The binding site on this target, a peptidoglycan binding-like domain-containing protein from Cyanophyceae, poses a mixed chemical problem. A strand edge offers backbone hydrogen bonds, while the helices and loops around it present aromatic, polar and charged groups. A partner must satisfy them all from one fold, here a 64-residue minibinder. None of the binders described has been made or assayed, and all structures and binding effects are computed.

Target sequence: MARIHIGFKSKDEATNLHQELWGNQNVLKSSITTKKPKTGEYLVSIETSSNEIEKKIRNSGGRIISDEEYEALTAYSIGDLDDGWITDIQQNLASKGYYLPIYPSGIFDEETKYAVMAFQRDHNLKVDGIVNETVMNQIREAGNRP

Starting binder: MDKEQKELYKLAKSKGISDKEVFQMYIKLTDDGMPGEFTYDNKKKDFEIKNRKELLRLIRKVKQ

Predicted structure:
Amino acid sequence: MARIHIGFKSKDEATNLHQELWGNQNVLKSSITTKKPKTGEYLVSIETSSNEIEKKIRNSGGRIISDEEYEALTAYSIGDLDDGWITDIQQNLASKGYYLPIYPSGIFDEETKYAVMAFQRDHNLKVDGIVNETVMNQIREAGNRP
Amino acid sequence: MDKEQKELYKLAKSKGISDKEVFQMYIKLTDDGMPGEFTYDNKKKDFEIKNRKELLRLIRKVKQ
């Protein structure tokens, strides 16, 4: 089982690849993100056990992205500028009593970092102020601040 | 699967909106700047969408 990440500057190319894999018996999952500001790329992630599918993906014309770069592009921490995702993080934290400003700033600022760290502490997570996929999912699923 | 994802999936099914139609609605919203991630699971033959509040609002407006 391999997970392959690939980035496209073209929304249409990313969308076409993602949809092309629907119903493929050799593909377990396919995901597509909106454009990541840091690279200007739409990211497609594919889980497959097929060497043939891996070769097709690697030859599709996109930029192959390592697991480490993908994690960095999909994680958020202080200083990051991804207004839509950061606003979503701030709104979820606010609704659960962690983010104190009345309005989301859309910037991963000190108030956002403090809210994330308080959330991480309360949920026995690594208290590093970084919102990766795991932390983001837990923020969405969590109950109100104790 | 979180509460909003469960609601979105149930609502789309109840209104007869196919997975492909949901994806097309999602893609159109991303043209307007909505951030998100769409995942299709070929084994379960279902989907998951991150950052889905606007899509839920649109699906609620669809008449049966």

In the starting model, the binder's first strand pairs with the target segment from L28 to T34, and its second helix lies against target K11, T15 and W22. Each mutant is compared with the parent sequence, the best design up to that point.

## Mutant 1

Predicted affinity following D to A at position 19, K to E at 20 and D to E at 41 turns out far lower. Both new helix residues still touch target W22, and the longer E41 gains a salt bridge to target K29. Next door, however, binder N42 loses its contact with W22 and its hydrogen bonds to the target backbone at L21 and N24. The new ion pair evidently does not offset the other changes.

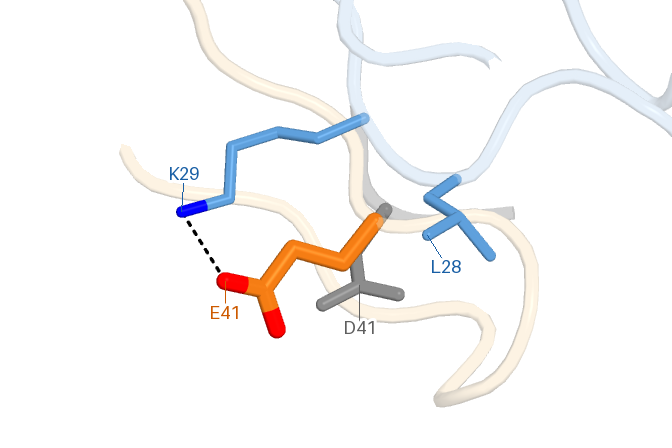
D to E at binder position 41 beside target L28 and K29, with the old side chain gray, the new one orange and target residues blue. Dashes in these pictures mark polar contacts in a single prediction; a bond that most other predictions lack is treated as absent in the text.

## Mutant 2

The mutant with I to W at position 27 and D to E at 41 is classed as affinity-enhancing in the prediction. On the second helix, I27 touches target K11 and T15. Tryptophan keeps these contacts, extends to target I32, T33 and T34, and hydrogen-bonds to T15. E41 merely rests against target K29, as aspartate does, and binder Q24 loses a hydrogen bond to target Q19. The broad indole, spanning the target's helix and strand, is the likelier source of the gain. Both substitutions enter the parent sequence.

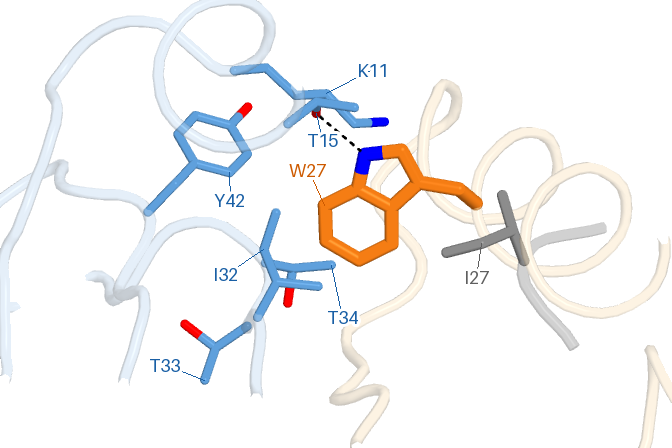
I to W at position 27 among target K11, T15, I32, T33 and T34.

## Mutant 3

The computed affinity conferred by F to Q at position 23, E to L at 37 and F to Y at 38 trails far behind that of the parent sequence. No reliable complex emerges. In the parent, helical F23 nestles among target T15, H18, Q19, W22 and I32, while strand residues E37 and F38 touch target T33 and W22, respectively. Making both phenylalanines more polar plausibly spoils a nonpolar cluster.

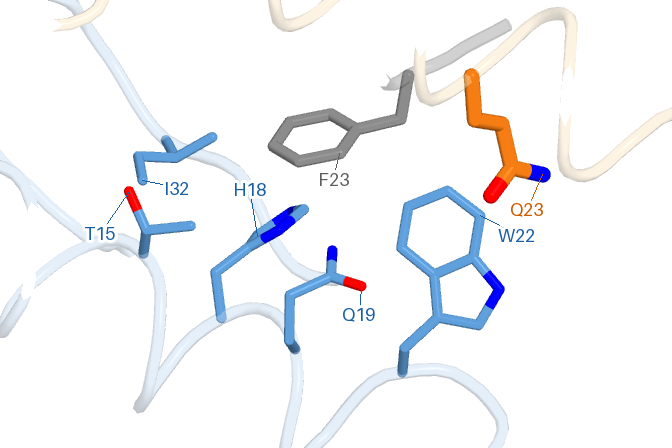
F to Q at position 23, overlaid on the parent pose, with target T15, H18, Q19, W22 and I32.

## Mutant 4

With F to L at position 38 and K to I at 43, the binder is predicted to associate far less readily, and its placement becomes uncertain. Parent F38 meets target W22 while its backbone pairs with target I32, and loop residue K43 lies against target L28. Leucine keeps the hydrophobicity but lacks a flat aromatic face, which may matter beside a tryptophan. The branched I43 could also disturb the loop.

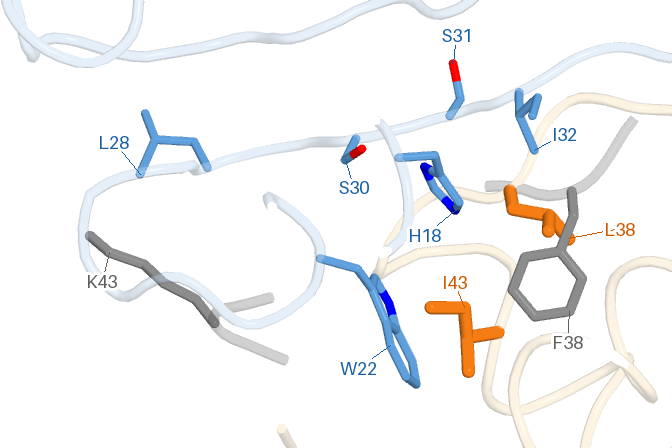
F to L at position 38 and K to I at 43, with target H18, W22, L28 and I32.

## Mutant 5

As a result of Y to W at position 40 and I to Q at 49, predicted affinity decreases sharply. The model finds no convincing binding mode. Y40 normally contacts target W22 and pairs with the backbone of target S30, where a larger ring may not fit. I49, on the second strand, only grazes target W85, so a polar replacement might instead harm the binder's own fold.

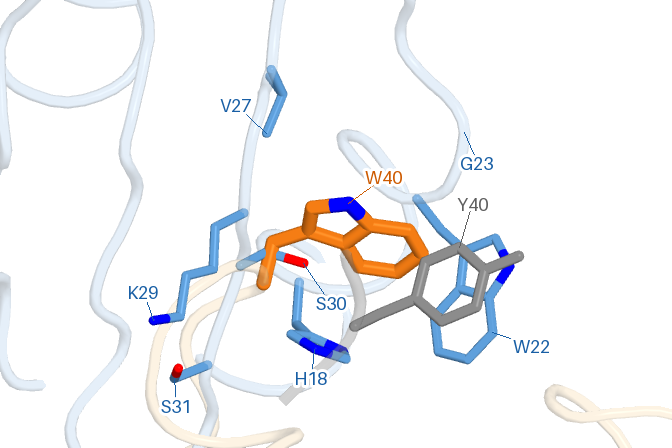
Y to W at position 40, overlaid on the parent pose, near target H18, W22 and S30.

## Mutant 6

Introduced into the parent sequence, Y to Q at position 40, N to K at 51 and R to D at 52 severely impair modelled binding. No dependable pose results. Glutamine removes the ring that meets target W22. The loop substitutions alter the charge where N51 touches target D83 and R52 skims target G84 and W85, and these effects cannot be separated.

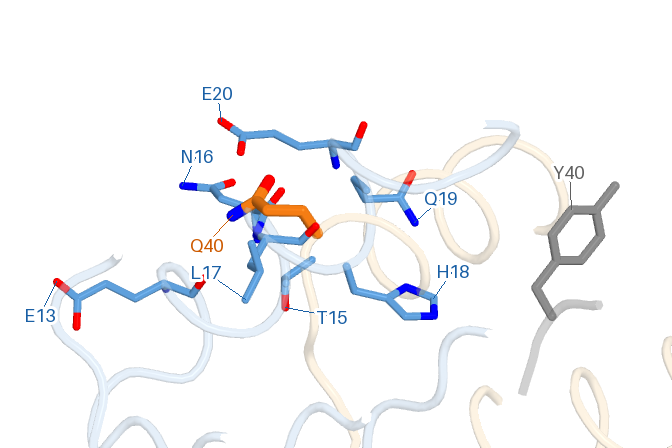
Y to Q at position 40, overlaid on the parent pose, with target T15, H18, Q19 and their neighbors.

## Mutant 7

Following K to H at position 20 and K to L at 43, computed affinity turns out much lower, with the binder's position unresolved. The parent lysines lie against target W22 and L28, respectively. Lysine offers a flexible hydrocarbon stem with a water-compatible tip, a combination neither replacement reproduces, but the contacts alone do not explain so large a loss.

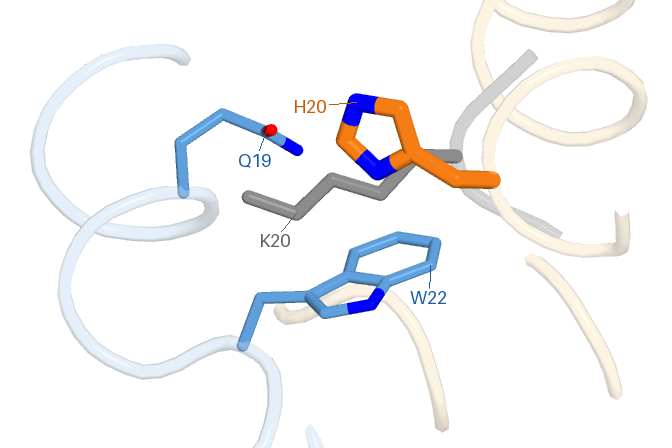
K to H at position 20, overlaid on the parent pose, beside target Q19 and W22.

## Mutant 8

The combination of K to Q at position 20, G to F at 36 and T to S at 39 is predicted to be strongly affinity-reducing. It yields no trustworthy complex. Parent G36 hydrogen-bonds through its backbone to target T34, a close approach that a bulky side chain could obstruct. Serine lacks the methyl group of T39, which touches target K29 and hydrogen-bonds to S31, and glutamine removes the charge beside target W22.

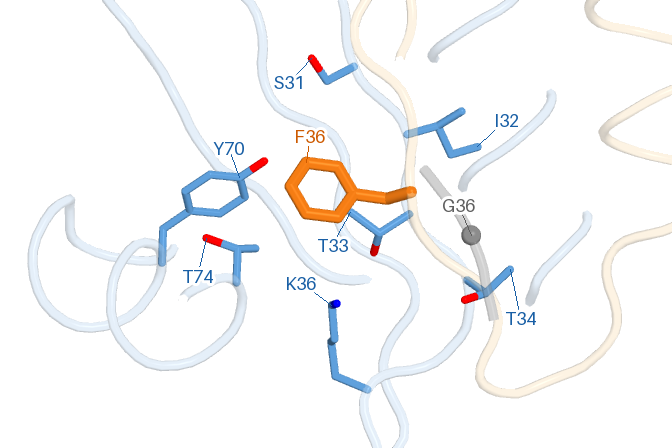
G to F at position 36, overlaid on the parent pose, near target I32, T33 and T34.

## Mutant 9

The expected affinity conferred by T to E at position 30 and E to Y at 48 trails that of the parent sequence. E30 turns a hydrogen bond with target K11 into a salt bridge and reaches target Y42, while Y48 adds a hydrogen bond to target W85. Binder F23, however, loses touch with target T15, and binder K50 loses its bond to target Y76. The new polar contacts may not repay the cost of shedding water.

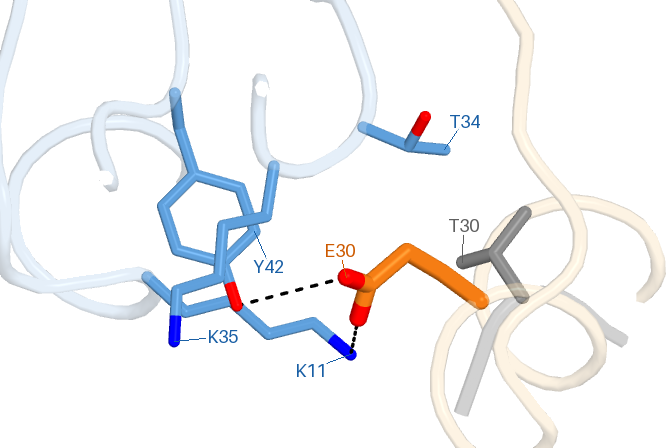
T to E at position 30 with target K11, T34 and Y42.

## Mutant 10

A mutant carrying D to T at position 2, N to T at 42 and R to L at 52 is predicted to associate about as readily as the parent sequence, which is retained. T2 gives up a salt bridge to target R140, and L52 makes no persistent contact. N42 hydrogen-bonds to the target backbone at L21, G23, N24 and V27. Of these, threonine keeps only V27, along with main-chain pairing to target L28. Part of this network therefore seems dispensable.

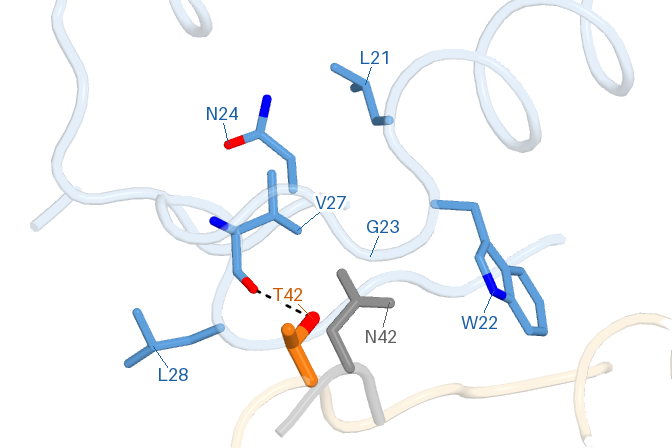
N to T at position 42 beside target L21, G23, N24, V27 and L28.

## Mutant 11

As a result of K to R at position 20 and N to K at 42, modelled affinity decreases. R20 stays on target W22 and gains a hydrogen bond to target Q19. K42 keeps the main-chain pairing and lies along target N24, Q25 and L28, but forfeits all of asparagine's side-chain hydrogen bonds. Binder F23 also slips from target T15. This target loop may prefer a short polar side chain.

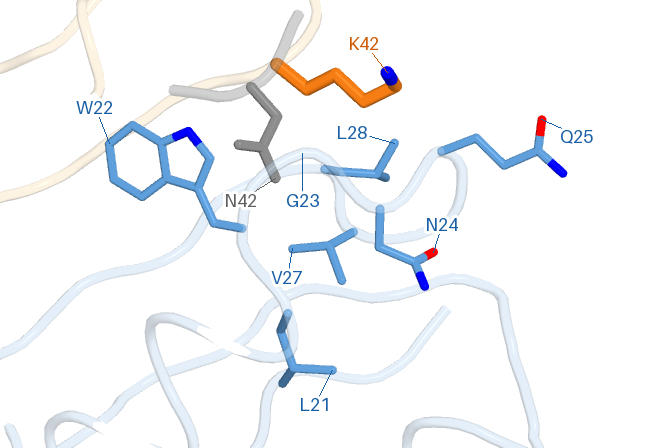
N to K at position 42 with target G23, N24, Q25, V27 and L28.

## Mutant 12

Placed in the parent sequence, K to R at position 20, E to M at 41 and N to M at 51 greatly weaken predicted binding. The complex is no longer well defined. Since R20 allows a defined pose in mutant 11, suspicion falls on the methionines, which put nonpolar groups where the parent meets charged target K29 and D83.

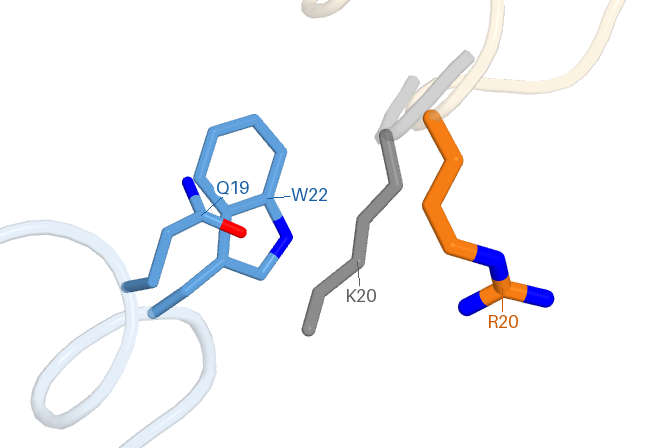
K to R at position 20, overlaid on the parent pose, beside target Q19 and W22.

## Mutant 13

Predicted affinity following F to I at position 23 and N to S at 51 turns out far lower, and no credible docking remains. Serine shortens the loop residue next to target D83. Isoleucine, though hydrophobic, is smaller than phenylalanine and branches near the backbone, so it probably cannot fill the space between target H18, W22 and I32.

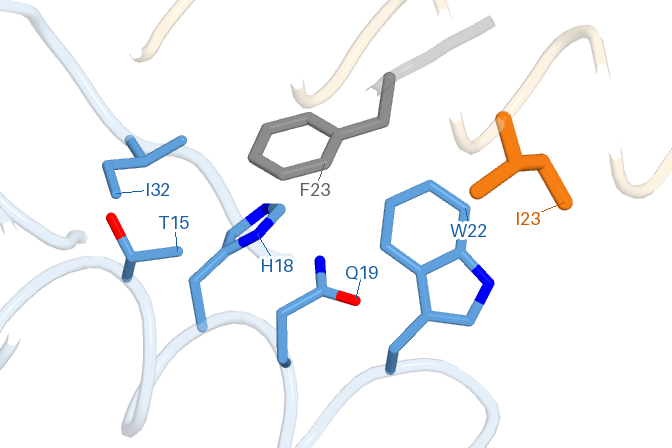
F to I at position 23, overlaid on the parent pose, among target T15, H18, Q19, W22 and I32.

## Mutant 14

The pairing of K to L at position 20 with M to A at 34 is computed to be strongly affinity-reducing. L20 keeps contact with target W22 and adds Q19, while loop position 34 only brushes target T34 before and after. Farther off, binder N42 loses its hydrogen bonds to target L21, G23 and V27. This suggests a shift in how the binder sits, which the local contacts do not explain.

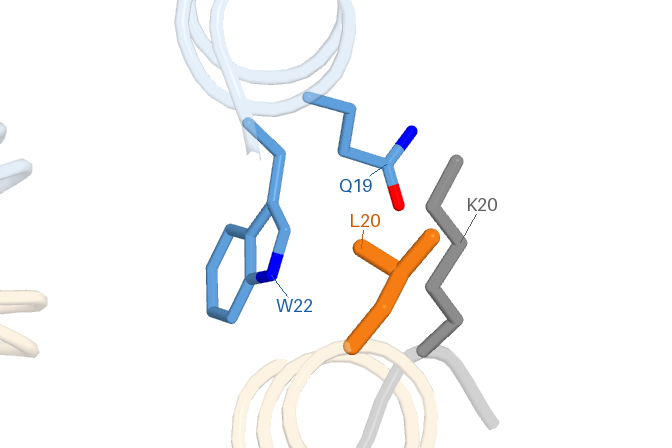
K to L at position 20 against target Q19 and W22.

## Mutant 15

The predicted affinity conferred by E to D at position 41, N to S at 51 and R to K at 52 exceeds that of the parent sequence. S51 leaves target D83 to touch W85 and hydrogen-bond to D88. Binder P35 and E37 also settle against W85, although binder K50 loses its bond to target Y76. The restored D41 still contacts target K29, and K52 sits near the like charge of target R140. Closer packing around W85 plausibly explains the gain, and the tolerance of S51 here points to I23 as the liability in mutant 13. All three substitutions are carried forward.

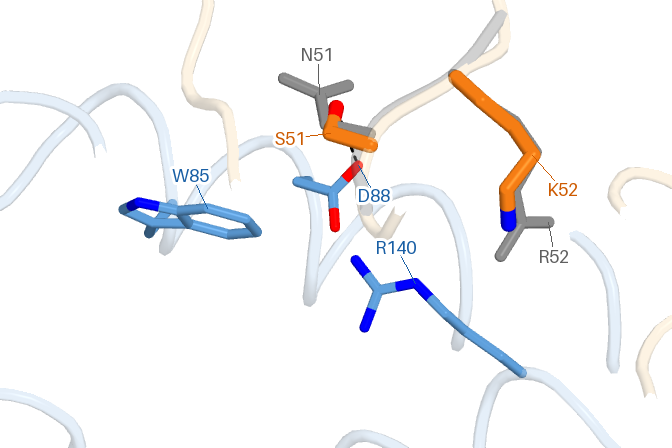
N to S at position 51 and R to K at 52, with the old binder overlaid on the new pose, near target W85, D88 and R140.

## Mutant 16

With Y to E at position 40 and N to V at 42, the binder is expected to associate far less readily, and its pose cannot be assigned with confidence. Glutamate replaces the ring against target W22 with a charge. Valine resembles the threonine of mutant 10 in shape but has no hydroxyl to offer the backbone of target V27. Either change could be responsible.

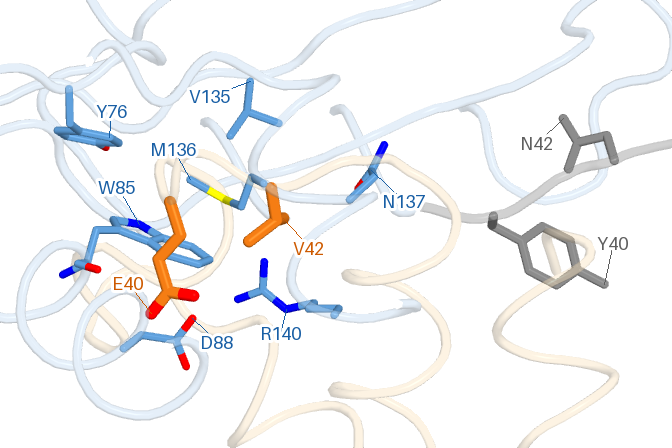
N to V at position 42 and Y to E at 40, overlaid on the parent pose, with target Y76, W85, D88 and R140.

## Mutant 17

As a result of W to I at position 27 and G to Q at 36, computed affinity falls steeply. I27 surrenders the contacts with target I32, T33 and T34 and the hydrogen bond to T15. Q36 keeps main-chain pairing with target T34 but loses glycine's further bond to that residue. Binder K50 and S51 also part from target W85. The result is consistent with a useful role for W27, though it does not isolate one.

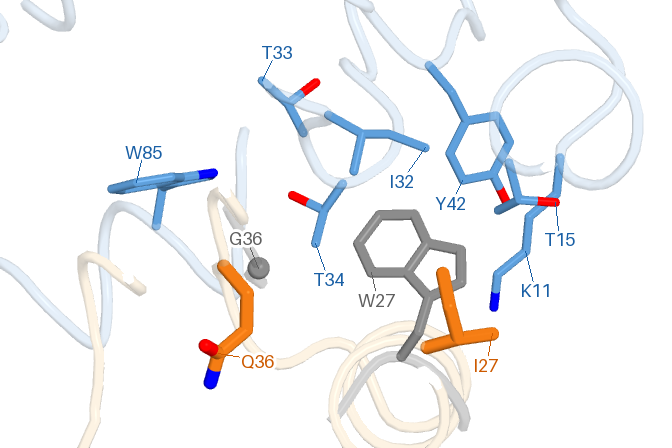
W to I at position 27 and G to Q at 36, with target K11, T15, I32, T34 and W85.

## The resulting complex

The best design is mutant 15, which differs from the start by I to W at position 27, N to S at 51 and R to K at 52. It is predicted to bind far better than the starting binder, with a confidently modelled interface.

Final binder: MDKEQKELYKLAKSKGISDKEVFQMYWKLTDDGMPGEFTYDNKKKDFEIKSKKELLRLIRKVKQ

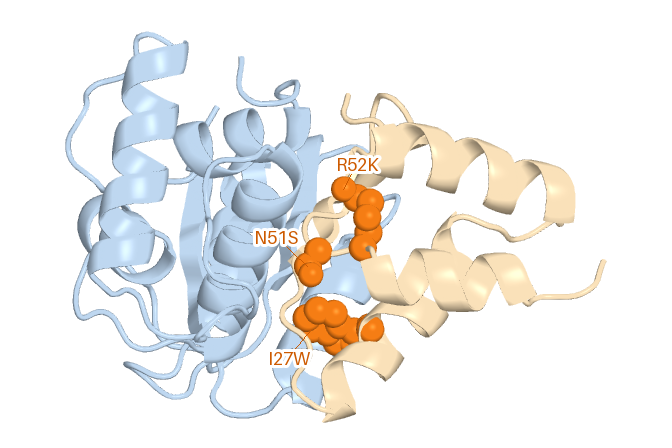
The whole final complex, with the target pale blue, the binder pale orange and side chains that differ from the start as orange spheres.

## What the target asks of a binder

The predictions favor backbone pairing from binder positions 36, 38, 40 and 42 to target T34, I32, S30 and L28, supported by aromatic side chains. Binder F23, F38 and Y40 gather around target W22, and W27 bridges the target's helix and strand. They also favor glycine at 36, a short polar residue such as asparagine or threonine at 42, and serine at 51 beside target W85 and D88. Binder T30 and D31 supply polar partners for target K11.

The changes to avoid are shrinking, enlarging or adding polarity to the aromatics around W22, placing a side chain at 36, and replacing the lysines at 20 and 43. All accompany large predicted losses, though always alongside other substitutions. An added salt bridge or hydrogen bond is no assurance of better predicted binding when contacts elsewhere loosen.